The target is the H/ACA RNA-protein complex protein Gar1 from a Methanomicrobia archaeon: MATKGKRLGTVLHVLNDQVIVRSGKLNIKRVLNATVVTAEKQQIGTVYDVFGPVGHPYVSIKVFASVKREELPQMTVFLR

The starting binder is an antibody Fv: VH: QVHLQQSGAELMKPGASVKISCKATGYFFNFFDIEWVKQRPGHGLEWLGEIIMVFQTMHYNEKFKGKATFTTDTSSNTAYMQLSSLTSEDSAVYYCSRLSRLREEYYWGQGTSVTVSS VL: DIVMTQATPSIPVTPGESVSISCRSNKSADDDEGDNERYWFLQRPGQSPRLLIFRDSDRNSGVPDRFSGSGSGTAFTLRISRVEAADVGIYFCLQYEDDPSTFGAGTKLELK

A model of the two together, with the target as the first chain:
């Protein structure tokens, strides 16, 4: 049982096998190892780390090898 | 092995500026944020702010904005903090640290003592 | 700013004793009580801080299980059972729940 379709933020940047999302303030325990999906419910990866300002954090997502990560910038992504 | 090597102790006069270095090894420097922390005896530890390394942007504790200035040299994997207009209140040990909040890693440099004579 | 208060600046101990070190914040970062990003560090004399506990209760790698953390609301506690001489030093709490992150003033654990 998880927050269904809770918005995580918009993908800003691709860095190696990860994408960077700008998020609102987070509850760290609820994002730990969370699966990230698109609006169409495609699973794209898992949350890897949270960094930057506590009130406006960035979230790195380790993208699954099957996902074309270069297509993800500007997309809104959600916690599954 | 992650290691943060800081520059040596500084003895300074009031009104001067000092620049402290923090050289990072054992990881991809541009991938993890660097934080700066001040420690005065009897006053504990104070978080000065962080360098958001992915974007090369700086996030300061408002209390220290204008006092502390962060810079980096990515070619040498080194973060810097400059303290300006030194007073006796700036006498402290200063640490750089690398935090990975979800990877549960929190590494600290050995500290740099700054002493401002009265 | 969240103020982190460690009310006890020093605790004298004898090896083999159990001890608790307390930390209290003056407010939570959110109205929701689910944000538990609070840490405990040990600083031995002449050394930099070392992470002991993250997220109230999770031990860092290599930290013995005689160290345990717990938290409820604005209060959180580090308990050390069977204190050893190597445990002497200053213990700091940290909150990473609101900007700016803030530390407690420290609690010195010393042998008597």

The site centres on a Gar1 strand running through Y48, D49, V50 and F51 into a loop at G52, P53 and V54. L15, I20 and Y58 offer a largely nonpolar flank, while the stretch from K25 to L32 mixes basic and hydrophobic side chains. Binder residues are marked VH or VL and numbered sequentially along each chain; unmarked residues belong to the target. All structures here are predicted by computation, and all outcomes come from scoring their interfaces, not from measurement.

## Variant 1

The first swap is D to Y at VL position 35, where aspartate only grazes L26, N27 and I28. The variant is superior by the score and becomes the best design so far. Tyrosine rests against N27 and I28, probably because a longer side chain reaches this edge more easily.

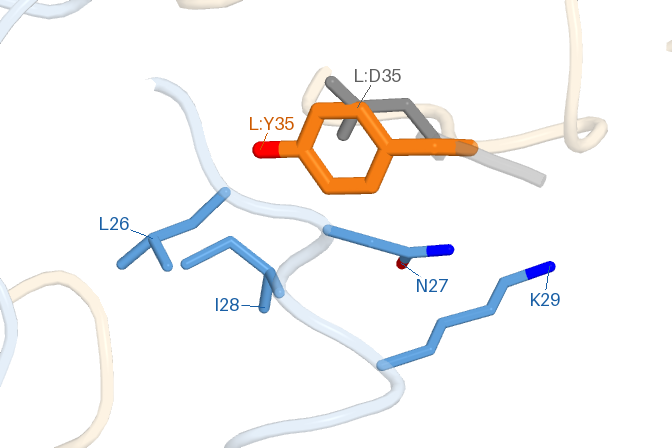
D to Y at VL position 35 beside L26 to K29, with the old side chain gray, the new one orange and target residues blue. Here and below, any dashes link polar atoms that lie close in one sampled model; the description keeps to bonds found in a majority of the models.

## Variant 2

F to D at VH position 32 accompanies Y to H at VL position 96. The phenylalanine brushes Y48 and D49, and the tyrosine lies against V54. The score is essentially unchanged, and neither swap is kept. Aspartate finds no stable partner and histidine scarcely reaches V54, but new contacts, including those of VL D99 with P53 and V54, may compensate.

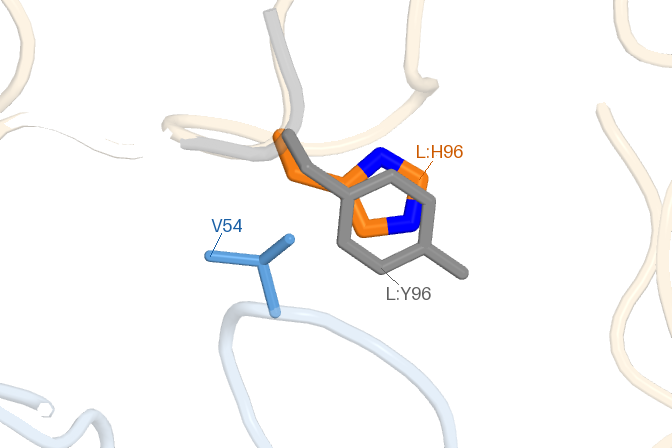
Y to H at VL position 96, beside V54.

## Variant 3

N to L at VH position 30 replaces a residue without lasting contact, while I to V at VH position 52 trims one touching F51, G52, P53 and Y58. By the score this pair is superior, and both swaps carry forward. Leucine meets L15, and valine retains F51 and Y58. The added hydrophobic contact plausibly helps, though neither swap is tested alone.

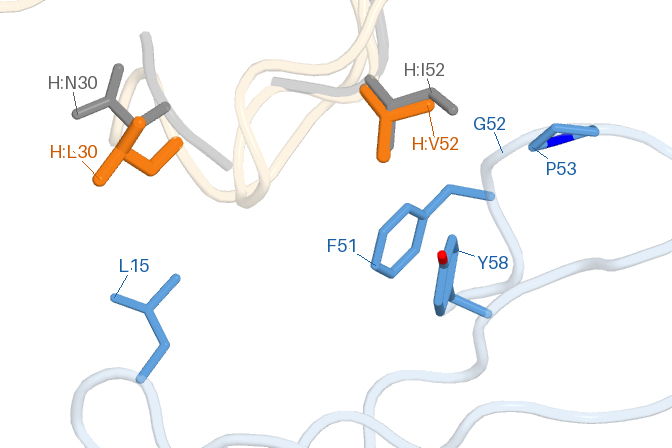
N to L at VH position 30 and I to V at VH position 52, with L15, F51 and Y58.

## Variant 4

VH takes V to F at position 54 and R to T at position 101; VL takes Y to H at position 35 and Y to M at position 96. VH V54 touches L15 and F51, and VH R101 touches I28 and V50 while its backbone hydrogen-bonds to D49. VL Y96 meets V54, whereas VL Y35 now lacks a consistent contact. The variant is far inferior by the score and is dropped. It cannot be placed reliably on the target, so contacts cannot explain the loss.

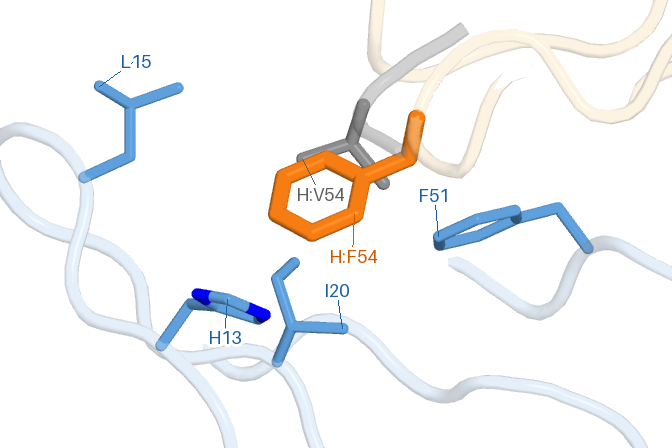
V to F at VH position 54, among H13, L15, I20 and F51.

## Variant 5

H to F at VH position 59 alters a contact with P53, and R to F at VH position 101 alters those with I28, D49 and V50. The result, far inferior by the score, is discarded. VH F59 touches P53 and H56, while VH F101 keeps the backbone bond but shifts onto Y48 and D49. Its neighbour VH L102 loses Y48, suggesting that CDR-H3 is disturbed.

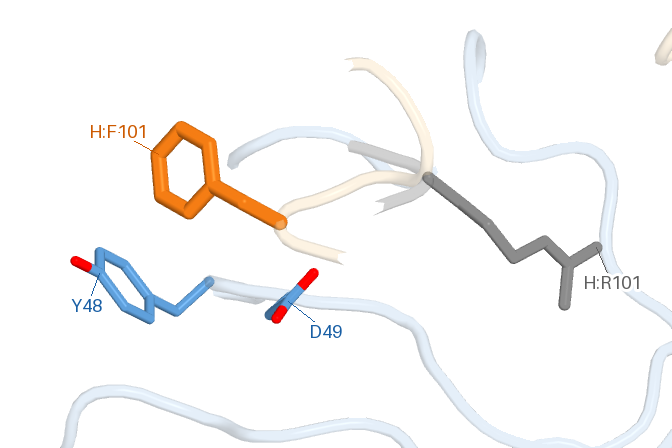
R to F at VH position 101 near Y48 and D49, with the old binder overlaid on the new pose.

## Variant 6

E to D at VL position 33 shortens a side chain that forms a salt bridge with R30. The score holds level, and glutamate stays. Aspartate makes the same bridge, so either length apparently serves.

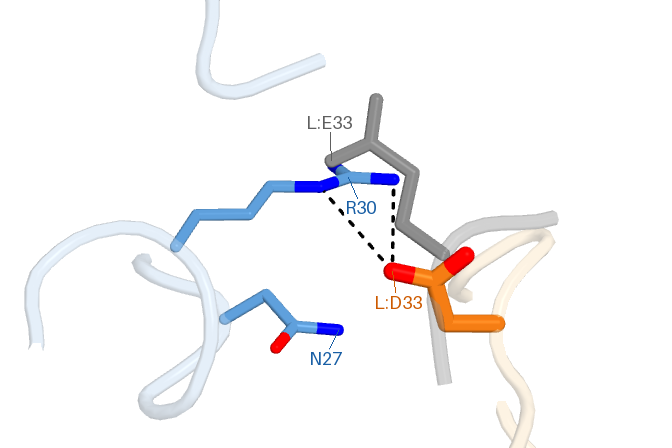
E to D at VL position 33, near N27 and R30.

## Variant 7

D to F at VH position 33 joins R to W at VL position 55. The aspartate lies against F51 and hydrogen-bonds to the G52 backbone; the arginine skims I28 and L32. This combination is far inferior by the score and is set aside. Tryptophan covers I28, K29 and L32, and phenylalanine keeps F51 but cannot supply the hydrogen bond. Losing that anchor may outweigh the added packing, although either swap could be responsible.

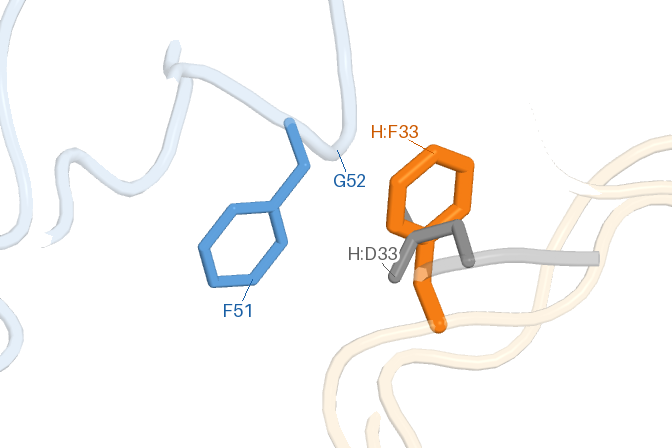
D to F at VH position 33, beside F51 and G52.

## Variant 8

F to A at VH position 31 removes a ring touching L15, N16 and Q18, and Y to K at VL position 96 removes one touching V54. The variant roughly ties with the best design so far and is not adopted. Both new residues make only glancing contact, while VL D99 gains a hydrogen bond to the V54 backbone. Neither ring seems essential.

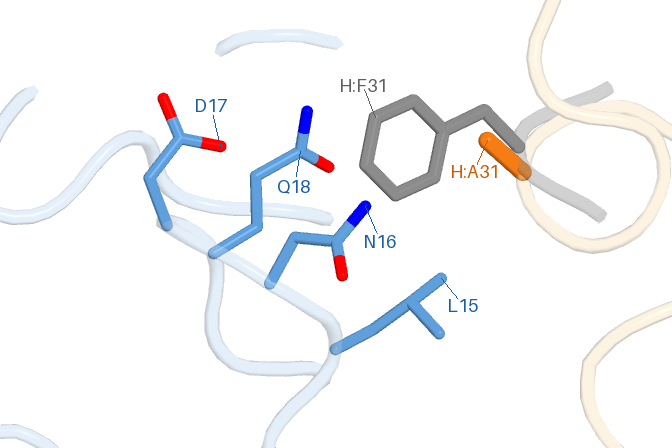
F to A at VH position 31, near L15 to Q18.

## Variant 9

VH receives F to S at position 28, F to Q at position 31 and F to I at position 32, alongside Y to T at VL position 96. VH F28 and VH F31 lie by L15 and N16, VH F32 touches Y48, and VL Y96 touches V54. The score rates the variant inferior, and it is dropped. Isoleucine finds F51, but the other replacements make little or no contact. Shedding so much aromatic surface at once may leave the L15 flank poorly covered.

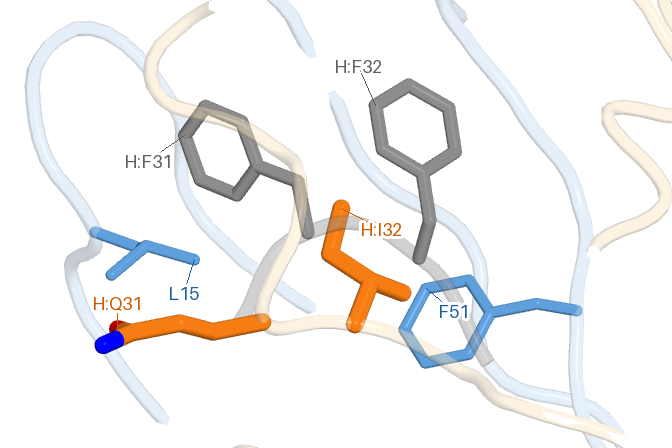
F to Q at VH position 31 and F to I at VH position 32 near L15 and F51, with the old binder overlaid on the new pose.

## Variant 10

Y to H at VL position 35 now comes alone, replacing a tyrosine that currently has no persistent contact. The two designs are comparable by the score, so tyrosine remains. Histidine leans on N27, and this swap by itself is unlikely to explain variant 4.

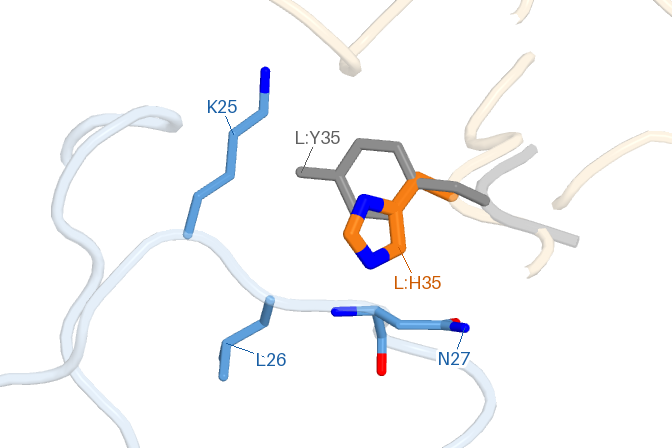
Y to H at VL position 35, beside K25, L26 and N27.

## Variant 11

VH takes F to S at position 31 and T to E at position 57; VL takes D to S at position 32 and E to S at position 97. VH F31 touches L15, N16 and Q18, VL E97 grazes K25 and V54, and the other two lack stable partners. Superior by the score, this becomes the best design so far, with all four swaps retained.

VH E57 lies against Y58 and hydrogen-bonds to it, the VL S97 backbone bonds to K25, and VL D99 engages P53 and V54. VH S31 only brushes L15, and VL S32 stays free. The new polar contacts probably help, but no single swap can be credited.

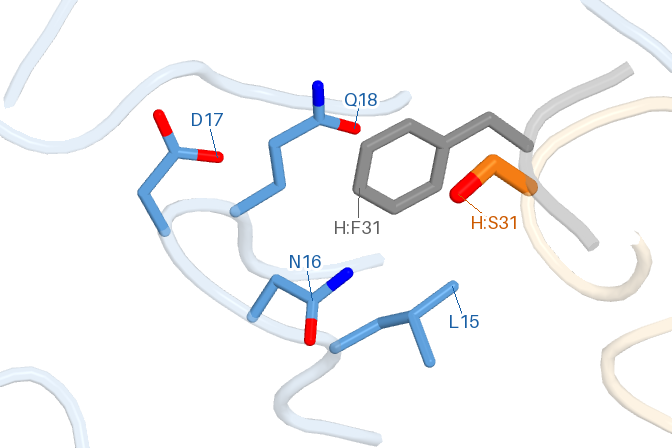
F to S at VH position 31, near L15 to Q18.

## Variant 12

All swaps fall in VH: L to M at position 30, H to L at position 59, S to N at position 100 and R to D at position 101. The old residues contact L15, P53, D49, and both D49 and V50, respectively. The variant proves far inferior by the score and is rejected. No dependable pose emerges, so repulsion between VH D101 and the target's D49 remains conjecture.

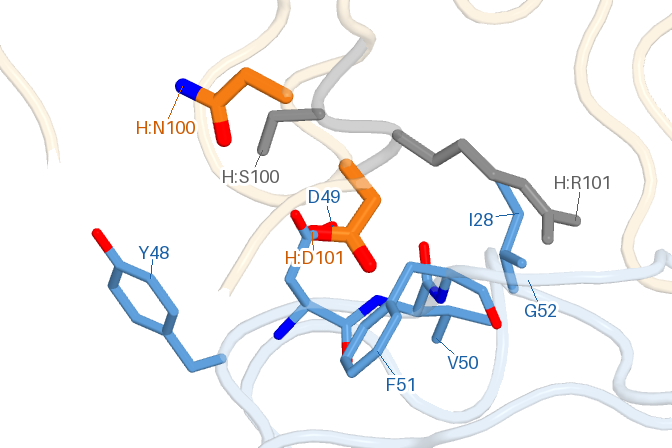
S to N at VH position 100 and R to D at VH position 101 near Y48 to G52, with the variant overlaid on the earlier pose.

## Variant 13

VH receives L to F at position 30, S to L at position 31 and R to P at position 101, with E to Y at VL position 33. VH L30 rests on L15, which VH S31 grazes; VH R101 holds D49 and V50; VL E33 now skims N27 and R30. By the score the variant is far inferior, and nothing is kept.

Tyrosine engages N27, but the new VH residues touch the target only lightly. The backbone bonds from VH positions 101 and 102 to D49 both vanish. Proline, which lacks an amide hydrogen and constrains the loop, is a likely but unisolated cause.

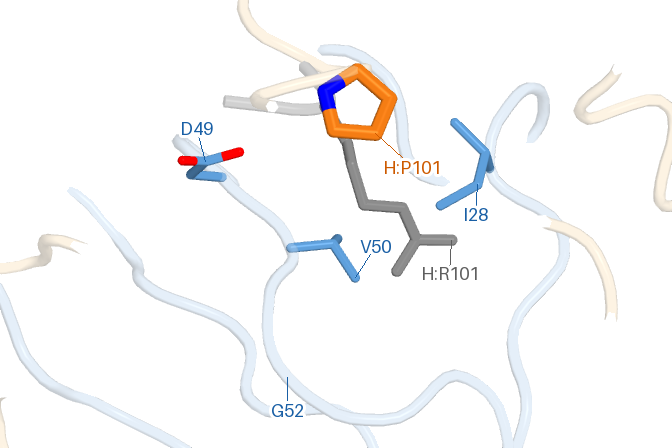
R to P at VH position 101, with I28, D49, V50 and G52.

## Variant 14

E to R at VH position 57 reverses the charge of a Y58 partner, and H to L at VH position 59 replaces a P53 partner. The pair is inferior by the score and is left behind. Both contacts survive, but arginine sits close to R22, so repulsion between positive charges may contribute.

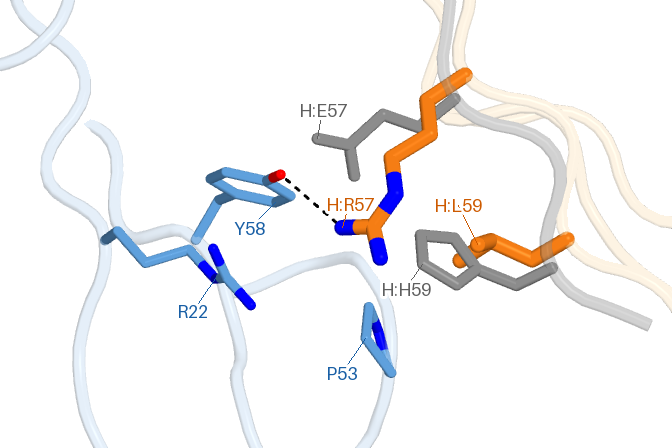
E to R at VH position 57 and H to L at VH position 59, with R22, P53 and Y58.

## Variant 15

G to N at VL position 34 adds a side chain where glycine just reaches N27. The score hardly moves, and glycine stays. Asparagine touches and hydrogen-bonds to K25, perhaps merely replacing bonds to water.

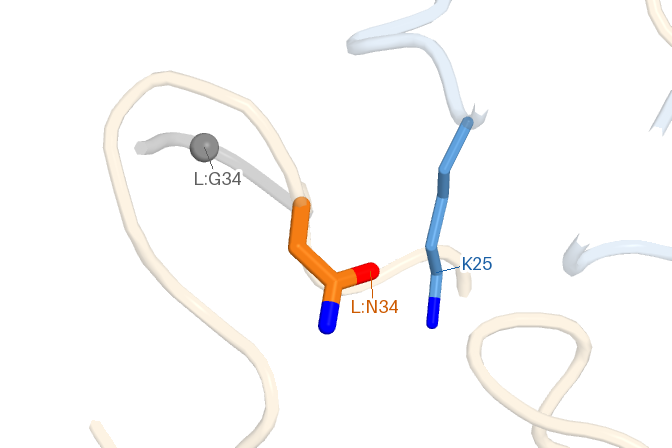
G to N at VL position 34 beside K25, with the old binder overlaid on the new pose.

## Variant 16

G to N at VL position 34 returns with Y to E at VL position 35. Glycine brushes N27, and tyrosine now rests on L26 and N27. The variant is about equal by the score and is not retained. Asparagine grazes K25 and L26, glutamate meets K29, and VL E33 forms a salt bridge with K6, while VL E37 loses I28. This loop seems to trade contacts of similar worth.

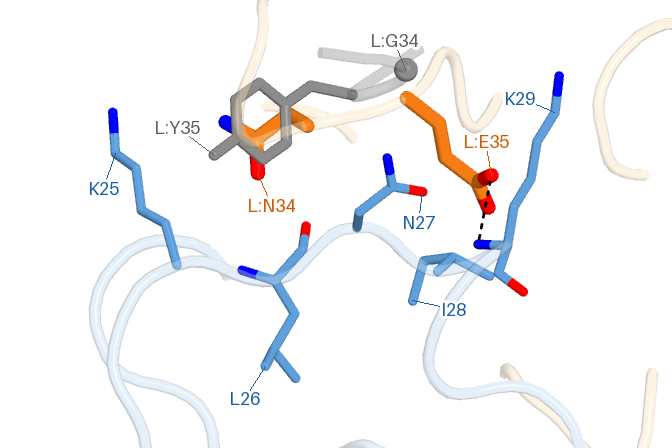
G to N at VL position 34 and Y to E at VL position 35, along K25 to K29.

## Variant 17

L to F at VH position 102 enlarges a residue nestled among I28, L32, Y48, D49 and V50, with its backbone bonded to D49. This swap is inferior by the score, so leucine stays. Phenylalanine reaches V31 and V47 but leaves I28, and both it and VH R101 lose their backbone bonds to D49. The larger ring probably pushes the loop out of alignment with the strand.

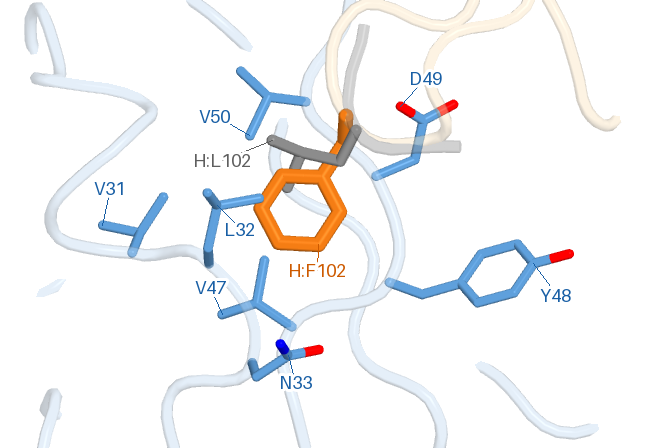
L to F at VH position 102, among V31, L32 and V47 to V50.

## The design and its target

The overall best is variant 11, which includes the swaps of variants 1 and 3 and is far superior to the start by the score, with a confidently predicted interface: VH: QVHLQQSGAELMKPGASVKISCKATGYFFLSFDIEWVKQRPGHGLEWLGEIVMVFQEMHYNEKFKGKATFTTDTSSNTAYMQLSSLTSEDSAVYYCSRLSRLREEYYWGQGTSVTVSS VL: DIVMTQATPSIPVTPGESVSISCRSNKSADDSEGYNERYWFLQRPGQSPRLLIFRDSDRNSGVPDRFSGSGSGTAFTLRISRVEAADVGIYFCLQYSDDPSTFGAGTKLELK

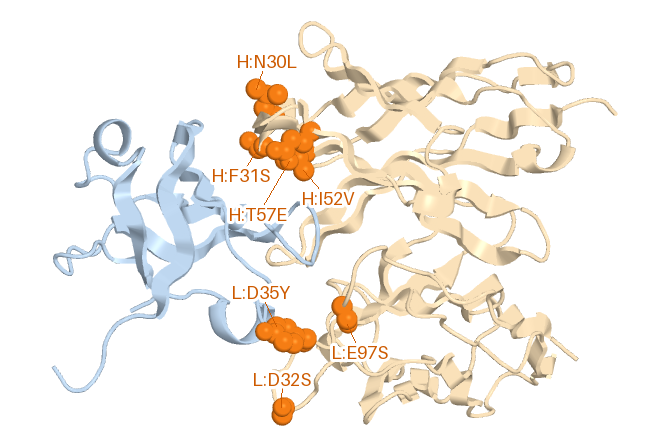
The final complex, with the target pale blue, the binder pale orange and side chains that differ from the start as orange spheres.

The predictions favor a CDR-H3 fitted closely to the central strand. VH S100 and the backbones of VH R101 and VH L102 hydrogen-bond to D49, VH R103 holds Y48, and leucine suits the hollow by I28 and L32 better than phenylalanine. Nearby, VH D33 supplies a small polar anchor to the G52 backbone.

Around this core, they favor hydrophobic side chains at VH positions 28, 30, 52, 54 and 55 to cover L15, I20, F51 and Y58, with glutamate at VH position 57 beside Y58 and histidine at VH position 59 on P53. VL position 35 does better with tyrosine than aspartate but accepts alternatives, and neither VH position 31 nor VL position 96 appears to need its ring.

The models argue against extra bulk at VH position 102 and, on the evidence of combined swaps, against replacing VH R101 or VH D33, stripping the CDR-H1 aromatics together, or placing positive charge near R22. For predicted binding, preserving the hydrogen bonds to D49 and G52 appears to matter more than adding contacts at the rim.